# Mutating an antibody against a DUF5678 domain-containing protein

Target sequence: MDAVPAVNKERLVAQGEALYQQRLKSQLDPTYHGQIVAIEVESGDYFIGKSVTEAARKAREKYPEKVFYFVKIGFPAVHVRR

Starting antibody Fv, with chains H: and L: each numbered sequentially: VH: QVQLQQSRAELARPGASVKMSCKASGYASDILVIQWVKQRPGQALEWIGYIGVTDGNTKNNQKFKDKATLTADKSSSTAYMQLSSLTSDDSAVYYCARAGAGLDYWGQGTTLTVSS VL: DIVLTQSPAILSVTPGDSVSLSCRASQSVDISLHWYQQRSHESPRLLITYASTLRSGIPSRFSGNGSGTDFTLNINSVETEDFGMYFCQQEYNDQYTFGGGTKLEIK

Here is the predicted structure of the unmutated complex.
Amino acid sequence: MDAVPAVNKERLVAQGEALYQQRLKSQLDPTYHGQIVAIEVESGDYFIGKSVTEAARKAREKYPEKVFYFVKIGFPAVHVRR
Amino acid sequence: QVQLQQSRAELARPGASVKMSCKASGYASDILVIQWVKQRPGQALEWIGYIGVTDGNTKNNQKFKDKATLTADKSSSTAYMQLSSLTSDDSAVYYCARAGAGLDYWGQGTTLTVSS
Amino acid sequence: DIVLTQSPAILSVTPGDSVSLSCRASQSVDISLHWYQQRSHESPRLLITYASTLRSGIPSRFSGNGSGTDFTLNINSVETEDFGMYFCQQEYNDQYTFGGGTKLEIK
């Protein structure tokens, strides 16, 4: 597994949050309100699912070695996973 | 890899309208967002607006709300921009760009010349 | 609306010089500031995202720093291929603004 250093994790969270709050929120809410978006922060590609597991599965299919930033659309909850 | 192919150069008369296209391929996201940018010769880049190709969501720079109309065809992954009531000020290169982390992929530009 | 002011407007240098290009925002854009290069007769090319993240494939002589209102693009040891226009762009609060650009030219 490619380990994400603590500094890189903090940067991934900051970039993912900026991408979501400043751009994606207005594009995805209300259409996808309550769904999960998985964001690959280097490309800005994202994947939407009804659960974290579904969004992660789509994201890993396209980016099997990347780490993703997860947001519940319309809510402040966030976390990072592979 | 994402590729954006823009339509060919346009020559138009004042008062006319033109519609240019931007066809995307090679993207991985569930939703494709295309931004349109104007550049007059020797001038800065100017944001026109964006369109979500897969859901039709649009936003225009207020400056262009009566000038530029953004549409898309989801089945062909193509964004369109129509410019109306053309004047010489509309003579420029128009770029489309994919909105990822920043504008990471750009089309080659479509040159519009408006002349009497 | 957020205005981005780039300075200097023109920067004349000799290959091998190291330079810094400034972008100042009229209000905070946090880290939502990107840098682009545009060579003559080419489309813009993304260099730096979110103030400081170097895009894959961009030479390491490019770097960026800043947050809030003051941002800098650094080019260590300018090469002949680096001459051209440089633009900053913000994407804060679903608004998008480019700076006026800095022309990097050979002295």

Every structure and binding effect described here is computed, and none has been measured.

## Mutant 1

Q: H:D104 grazes the target's S43, L:Y50 lies against its helical Q15, A18 and L19, L:S52 hydrogen-bonds to R11, and L:Y92 rests on Q22. Is H:D104→Y/L:Y50→V/L:S52→E/L:Y92→T predicted to improve binding?

A: No, it worsens, so the starting design remains the template, the best design so far. H:Y104 reaches Q15 and E42, but L:V50 covers only A14 and Q15, L:E52 loses R11, and L:T92 hardly meets Q22. Reduced coverage of the helix may outweigh the gains.

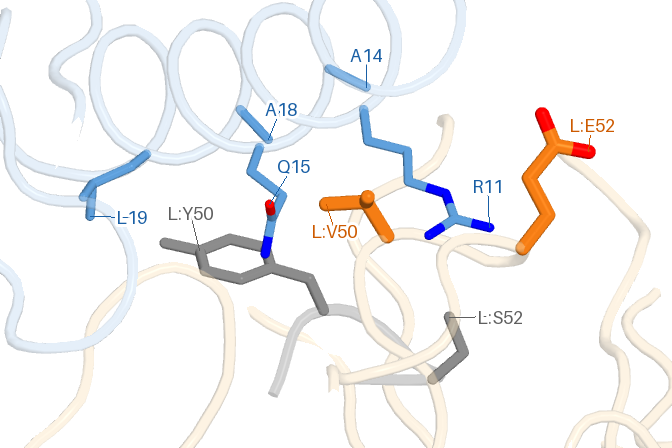
L:Y50→V and L:S52→E near R11, A14, Q15, A18 and L19, with old side chains gray, new ones orange and target residues blue. Only one of the repeated predictions is pictured each time, with dashes for its possible hydrogen bonds; the text goes by what most predictions agree on, which may be fewer bonds.

## Mutant 2

Q: L:I31, in CDR-L1, sits against the target's A14, Q15 and A18. If only predicted gains are worth making, does L:I31→H qualify?

A: It doesn't; predicted binding falls sharply, and no reliable complex emerges. The small, nonpolar alanine patch probably suits isoleucine better than a polar ring.

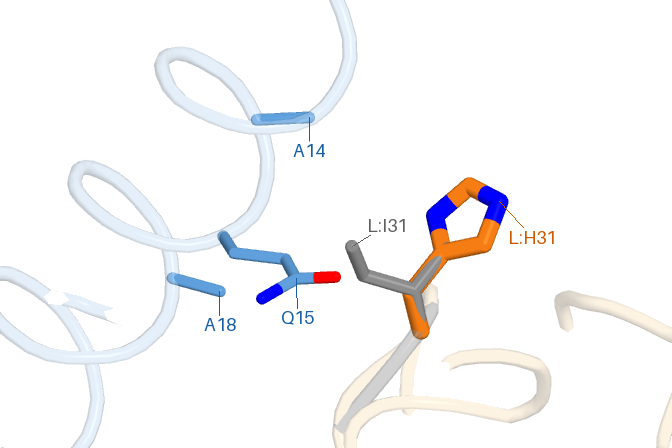
L:I31→H overlaid on the template's pose, beside A14, Q15 and A18.

## Mutant 3

Q: H:R98 forms a salt bridge with the target's D45, and H:A101 bonds backbone to backbone with S43. L:E91 pairs with R23, which L:Y96 also touches. Would H:R98→S/H:A101→R/L:E91→R/L:Y96→F hurt the predicted grip?

A: Yes, severely, leaving the pose uncertain. Placing a positive charge opposite R23 is a plausible cause, though no mutation is tested alone here.

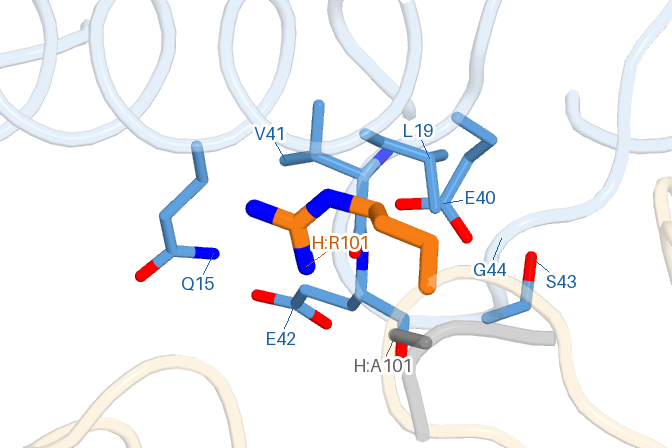
H:A101→R superimposed on the template's pose, with Q15, L19 and E40 through G44.

## Mutant 4

Q: H:S29 touches the target's D45 and hydrogen-bonds to the Y46 backbone. H:G102 brushes R23, L:S52 bonds to R11, and L:Y92 meets Q22. Does H:S29→A/H:G102→D/L:S52→Q/L:Y92→T improve predicted binding?

A: No, it is far worse, with no dependable pose. Alanine lacks the hydroxyl that bonds to Y46, and aspartate may crowd CDR-H3, but their effects cannot be separated from the others.

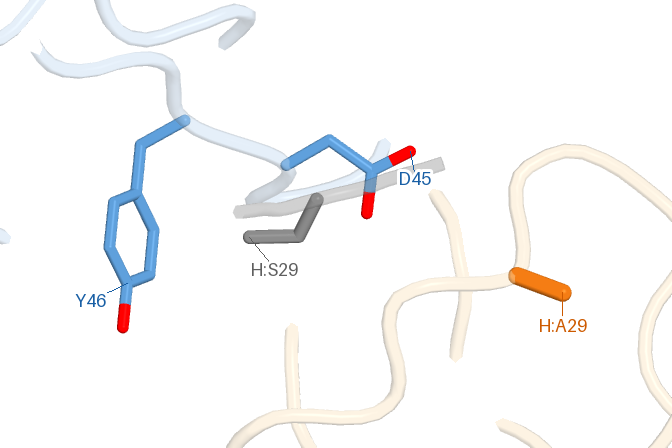
H:S29→A placed on the template's pose, next to D45 and Y46.

## Mutant 5

Q: L:S32 makes only glancing contact with the target's A18 and Q22. Does L:S32→R make the cut as a predicted improvement?

A: It doesn't; the loss is large, and the antibody cannot be placed confidently. Light contact need not mean spare room: a long, positive side chain may crowd the helix and repel nearby R23.

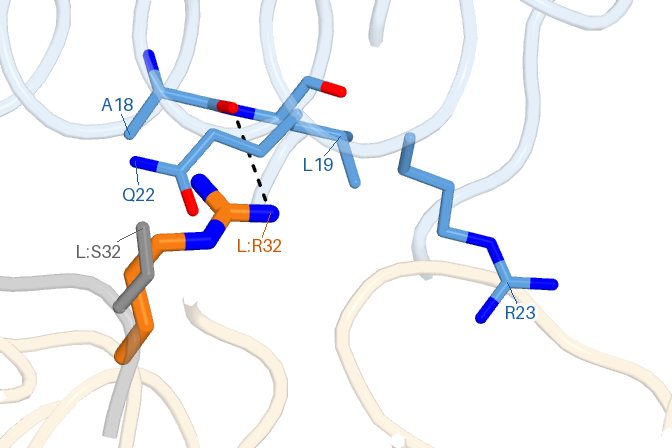
L:S32→R with A18, L19, Q22 and R23.

## Mutant 6

Q: H:Y50, in CDR-H2, leans on the target's Q27. Would H:Y50→D be expected to weaken binding?

A: Yes, greatly. Aspartate hydrogen-bonds to Q27 and some contacts appear elsewhere, but H:A99 loses its bond to R23, L:D94 its backbone bond to Q22, and L:I31 its contact with A18. The broad ring probably helps seat both chains in a way a small charged group cannot.

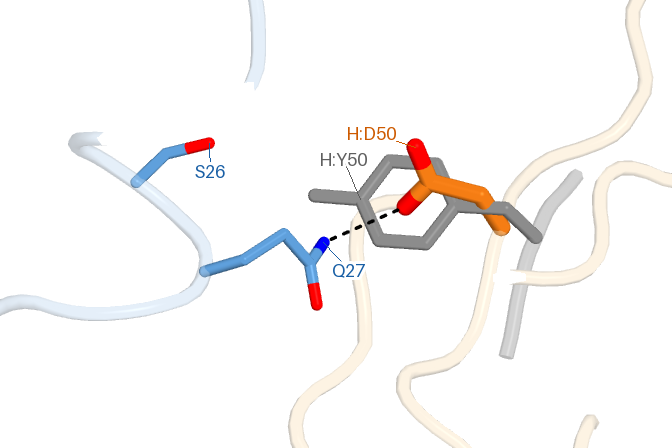
H:Y50→D beside S26 and Q27.

## Mutant 7

Q: H:D30 bonds to the backbone of the target's Y46 and I48, touches F47 and pairs with K58. L:S32 skims A18 and Q22, L:T53 bonds to R11 and Q15, and L:E91 pairs with R23. Is H:D30→I/L:S32→Y/L:T53→L/L:E91→H predicted to bind better?

A: No, much worse, and without a trustworthy pose. Removing the acidic partners of K58 and R23 could explain this, as could the added bulk at L:32.

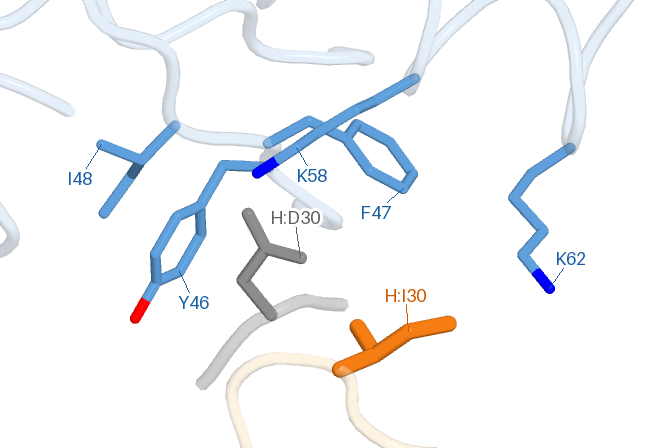
H:D30→I overlaid on the template's pose, near Y46, F47, I48, K58 and K62.

## Mutant 8

Q: H:A28, in CDR-H1, lies just within reach of the target's D45, F47, K62 and Y63. Does H:A28→Y qualify as a predicted gain?

A: It qualifies; predicted binding rises, and this becomes the template. Tyrosine settles against F47, K62 and Y63, whose rings and lysine chain likely offer a good surface for an aromatic group.

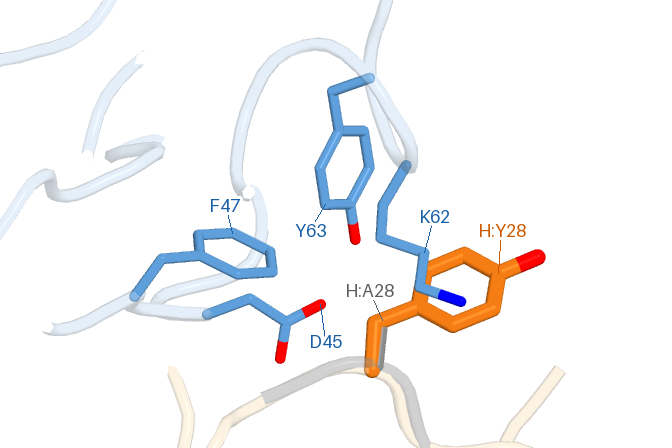
H:A28→Y among D45, F47, K62 and Y63.

## Mutant 9

Q: H:D104, in CDR-H3, only grazes the target's loop residue S43. Would H:D104→N loosen the modelled grip?

A: No, it improves it, and the mutation joins the template. Asparagine hydrogen-bonds to the S43 backbone. L:D94 also gains a bond to Q27, while L:Y50 slips off L19 and L:Y96 off R23. An amide can donate a hydrogen bond where a carboxylate cannot, and shedding negative charge near E42 may help.

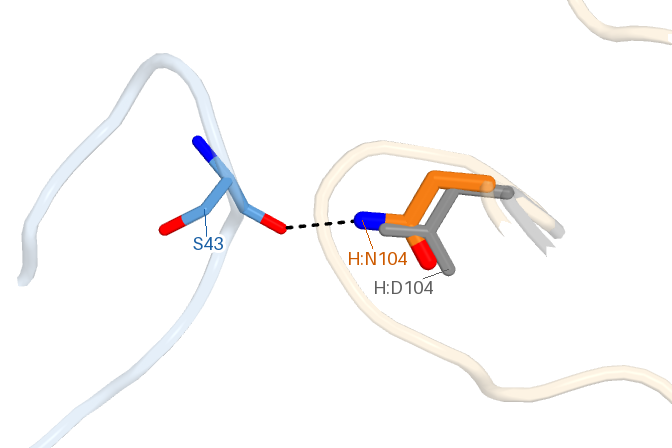
H:D104→N next to S43.

## Mutant 10

Q: H:Y28 now rests against the target's F47, K62 and Y63. Does H:Y28→H improve predicted binding?

A: No, it is roughly neutral, and tyrosine stays. Histidine keeps K62 and Y63 but loses F47, while H:N57 and L:Y96 gain bonds to Q27. Either these compensate or the F47 contact is dispensable.

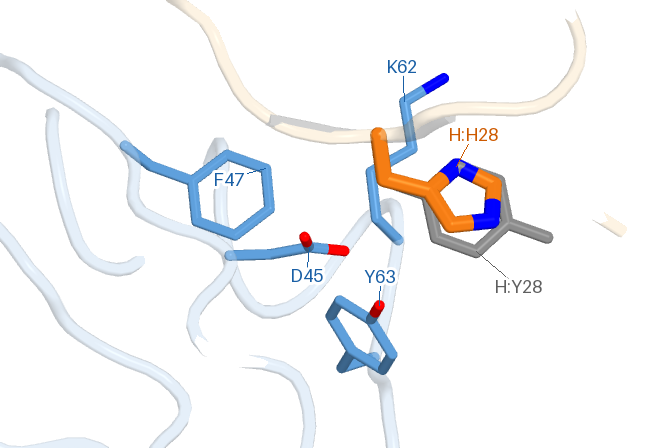
H:Y28→H with D45, F47, K62 and Y63.

## Mutant 11

Q: The backbone of H:A99 hydrogen-bonds to the target's R23. Would H:A99→S earn a place on predicted binding?

A: It wouldn't; binding is essentially flat, so the template stands. Serine only brushes R23, but L:E91 presses closer to it and L:Y50 regains L19, perhaps balancing the lost bond.

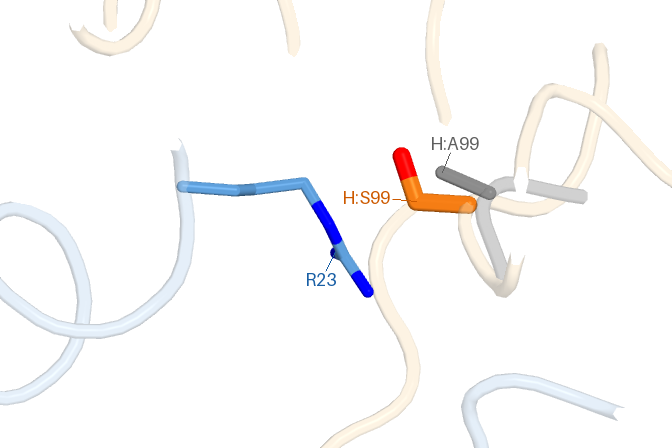
H:A99→S beside R23.

## Mutant 12

Q: H:Y28 contacts the target's F47, K62 and Y63, while H:D55 has no steady partner. H:R98 pairs with D45, and H:A99 bonds to R23. Would H:Y28→A/H:D55→N/H:R98→N/H:A99→S hurt predicted binding?

A: No, it improves, giving a new template. H:A28 still touches K62 and Y63, neither asparagine holds the target, and H:S99 bonds to R23 through both backbone and side chain. L:Y50 regains L19, and L:Y96 regains R23.

A better fit around R23 may contribute, but serine alone was neutral, so no single mutation earns the credit. In this combination, both the H:28 ring and the D45 salt bridge can be spared.

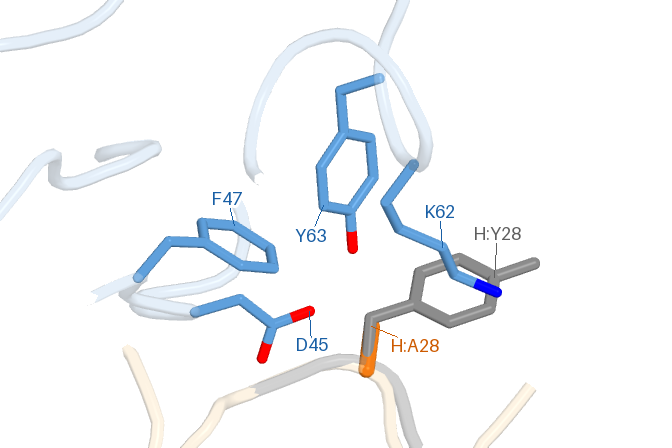
H:Y28→A near D45, F47, K62 and Y63.

## Mutant 13

Q: L:T53, in CDR-L2, touches and hydrogen-bonds to the target's Q15. Is L:T53→S expected to strengthen binding?

A: No, it changes little, and threonine is kept. Serine bonds to Q15 and R11, suggesting that the shared hydroxyl matters more than threonine's methyl group.

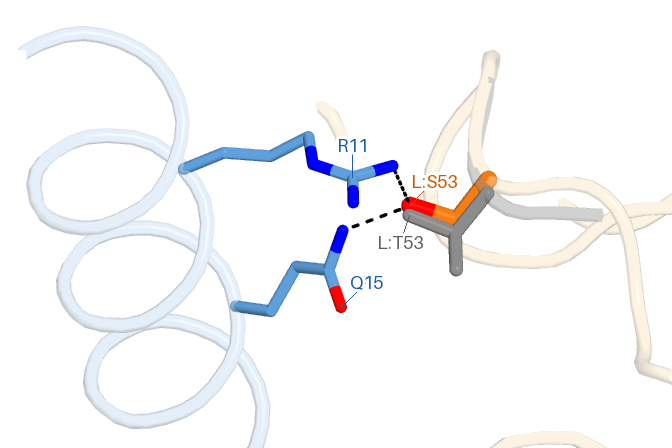
L:T53→S with R11 and Q15.

## Mutant 14

Q: H:I31 nestles against the target's Y32 and Y46, and the H:G100 backbone bonds to R23. L:Y50 covers Q15, A18 and L19, and L:S56 skims E42. Does H:I31→F/H:G100→Q/L:Y50→F/L:S56→N count as a predicted gain?

A: It doesn't; predicted binding drops steeply. H:F31 adds L28, H:Q100 adds G44 and D45, L:F50 keeps its contacts, and L:N56 has none. However, the backbone pairings of H:D30 with Y46 and H:A101 with S43 disappear. The larger side chains may push the heavy-chain loops out of register.

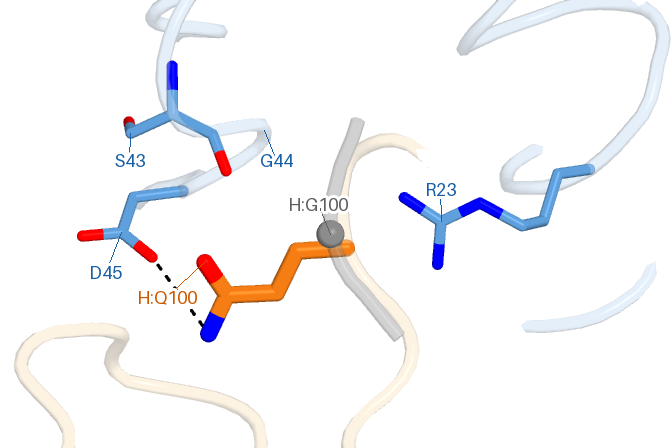
H:G100→Q near R23, S43, G44 and D45.

## Mutant 15

Q: H:S99 and H:G100 hydrogen-bond to the target's R23, L:Y96 lies against it, and L:S56 brushes E42. Would H:S99→K/H:G100→A/L:S56→T/L:Y96→D weaken the predicted grip?

A: Yes, drastically, and no convincing pose remains. Much of the cradle around R23 changes at once. Lysine may repel the arginine, and replacing glycine may strain the loop.

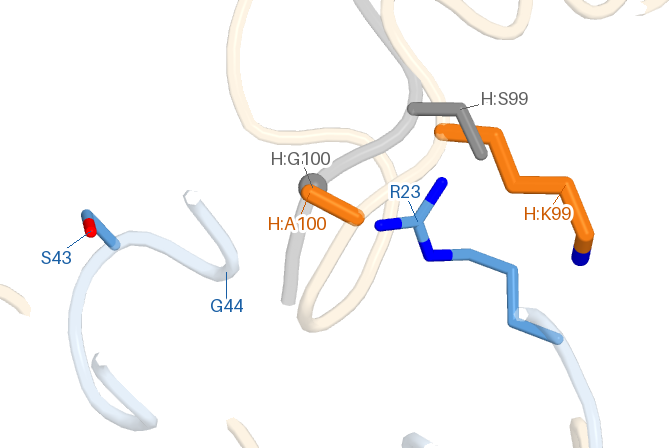
H:G100→A and H:S99→K beside R23, S43 and G44.

## Mutant 16

Q: H:I31 contacts the target's Y32 and Y46, H:S99 bonds to R23, L:S52 now hardly reaches R11, and L:Y92 rests on Q22. Does H:I31→V/H:S99→A/L:S52→D/L:Y92→G improve modelled binding?

A: No, it is far worse. H:V31 keeps both tyrosines, L:D52 gains a salt bridge to R11, and L:G92 bonds to Q22 through its backbone. Yet H:A99 merely touches R23, and L:D94 loses its bonds to Q22 and Q27. Removing the L:92 ring may loosen CDR-L3, though the cause is not isolated.

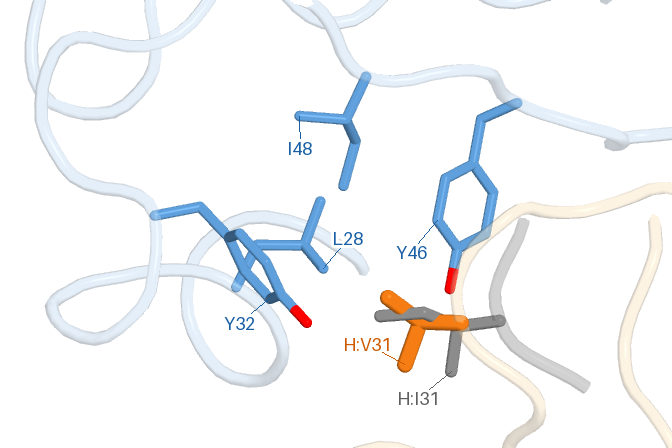
H:I31→V with L28, Y32, Y46 and I48.

## Mutant 17

Q: H:S99 and H:G100 hold the target's R23, L:I31 covers A14, Q15 and A18, and L:D94 bonds to Q22, S26 and Q27. Does H:S99→T/H:G100→Y/L:I31→L/L:D94→N qualify on predicted binding?

A: It doesn't; the decline is large and the pose unresolved. Tyrosine in place of glycine is the most drastic swap and may not fit, but the subtler mutations could also contribute.

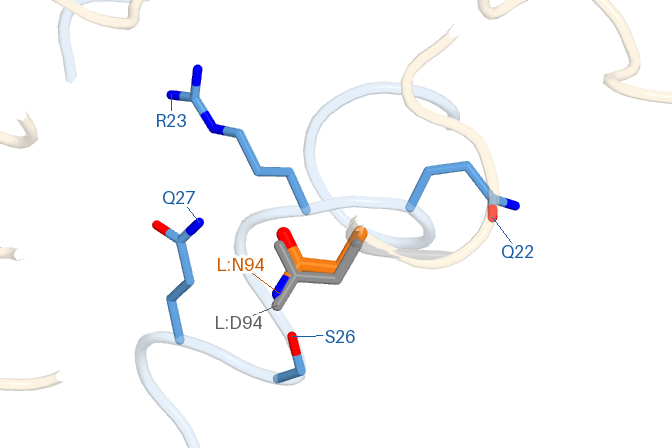
L:D94→N superimposed on the template's pose, near Q22, R23, S26 and Q27.

## Mutant 18

Q: L:Y96, in CDR-L3, lies against the target's R23. Would L:Y96→F harm predicted binding?

A: No, it holds about steady, and the template keeps tyrosine. Phenylalanine makes the same contact, so the ring appears sufficient without its hydroxyl.

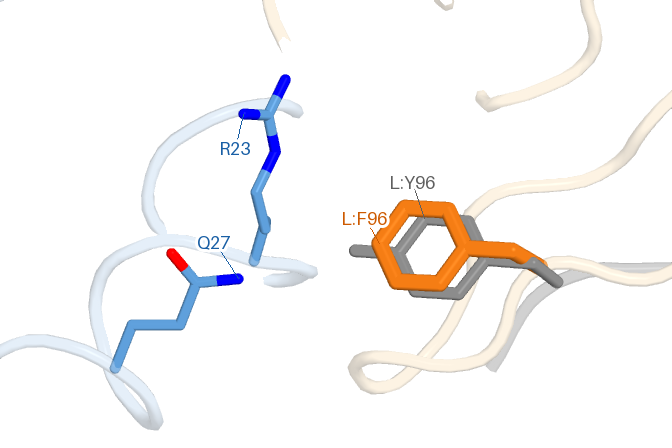
L:Y96→F beside R23 and Q27.

## What the predictions favor

The best design is mutant 12, which differs from the start by H:D55→N/H:R98→N/H:A99→S/H:D104→N. Its modelled interface is confident, and its predicted binding is far better.

Final sequence: VH: QVQLQQSRAELARPGASVKMSCKASGYASDILVIQWVKQRPGQALEWIGYIGVTNGNTKNNQKFKDKATLTADKSSSTAYMQLSSLTSDDSAVYYCANSGAGLNYWGQGTTLTVSS VL: DIVLTQSPAILSVTPGDSVSLSCRASQSVDISLHWYQQRSHESPRLLITYASTLRSGIPSRFSGNGSGTDFTLNINSVETEDFGMYFCQQEYNDQYTFGGGTKLEIK

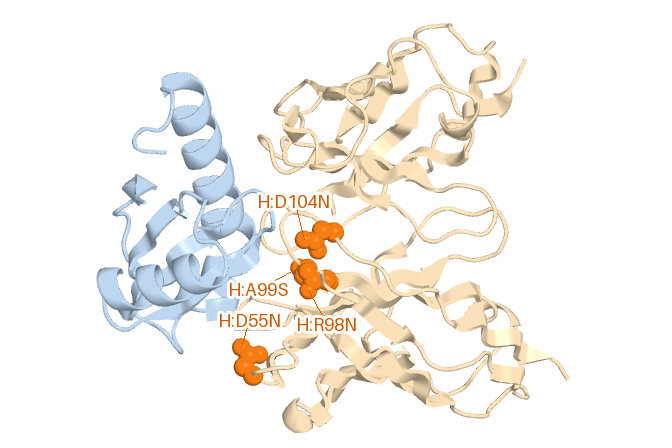
The final complex, with the target pale blue, the antibody pale orange and side chains that differ from the start as orange spheres.

Along the target's A14 to Q27 stretch, the predictions favor nonpolar L:I31, small L:S32, a hydroxyl at L:53 and an aromatic ring at H:50. The best design also keeps tyrosines at L:50 and L:92, and L:D94 bonded to Q22, S26 and Q27. Around R23, they favor alanine or serine at H:99, glycine at H:100 and a ring at L:96.

On the target's Y46 to I48 strand, the favored arrangement has H:S29 and H:D30 bonding to the backbone, H:D30 pairing with K58, and H:I31 against Y32 and Y46. The S43 loop prefers a neutral amide to an acid at H:104. H:28 accepts several side chains, and H:R98 is not essential.

The predictions argue against positive charge near R23, a polar ring at L:31 and an acid at H:50. Extra bulk at H:100 also looks risky, though it was only tried in combinations. Above all, they discourage trading established backbone hydrogen bonds for new side-chain contacts.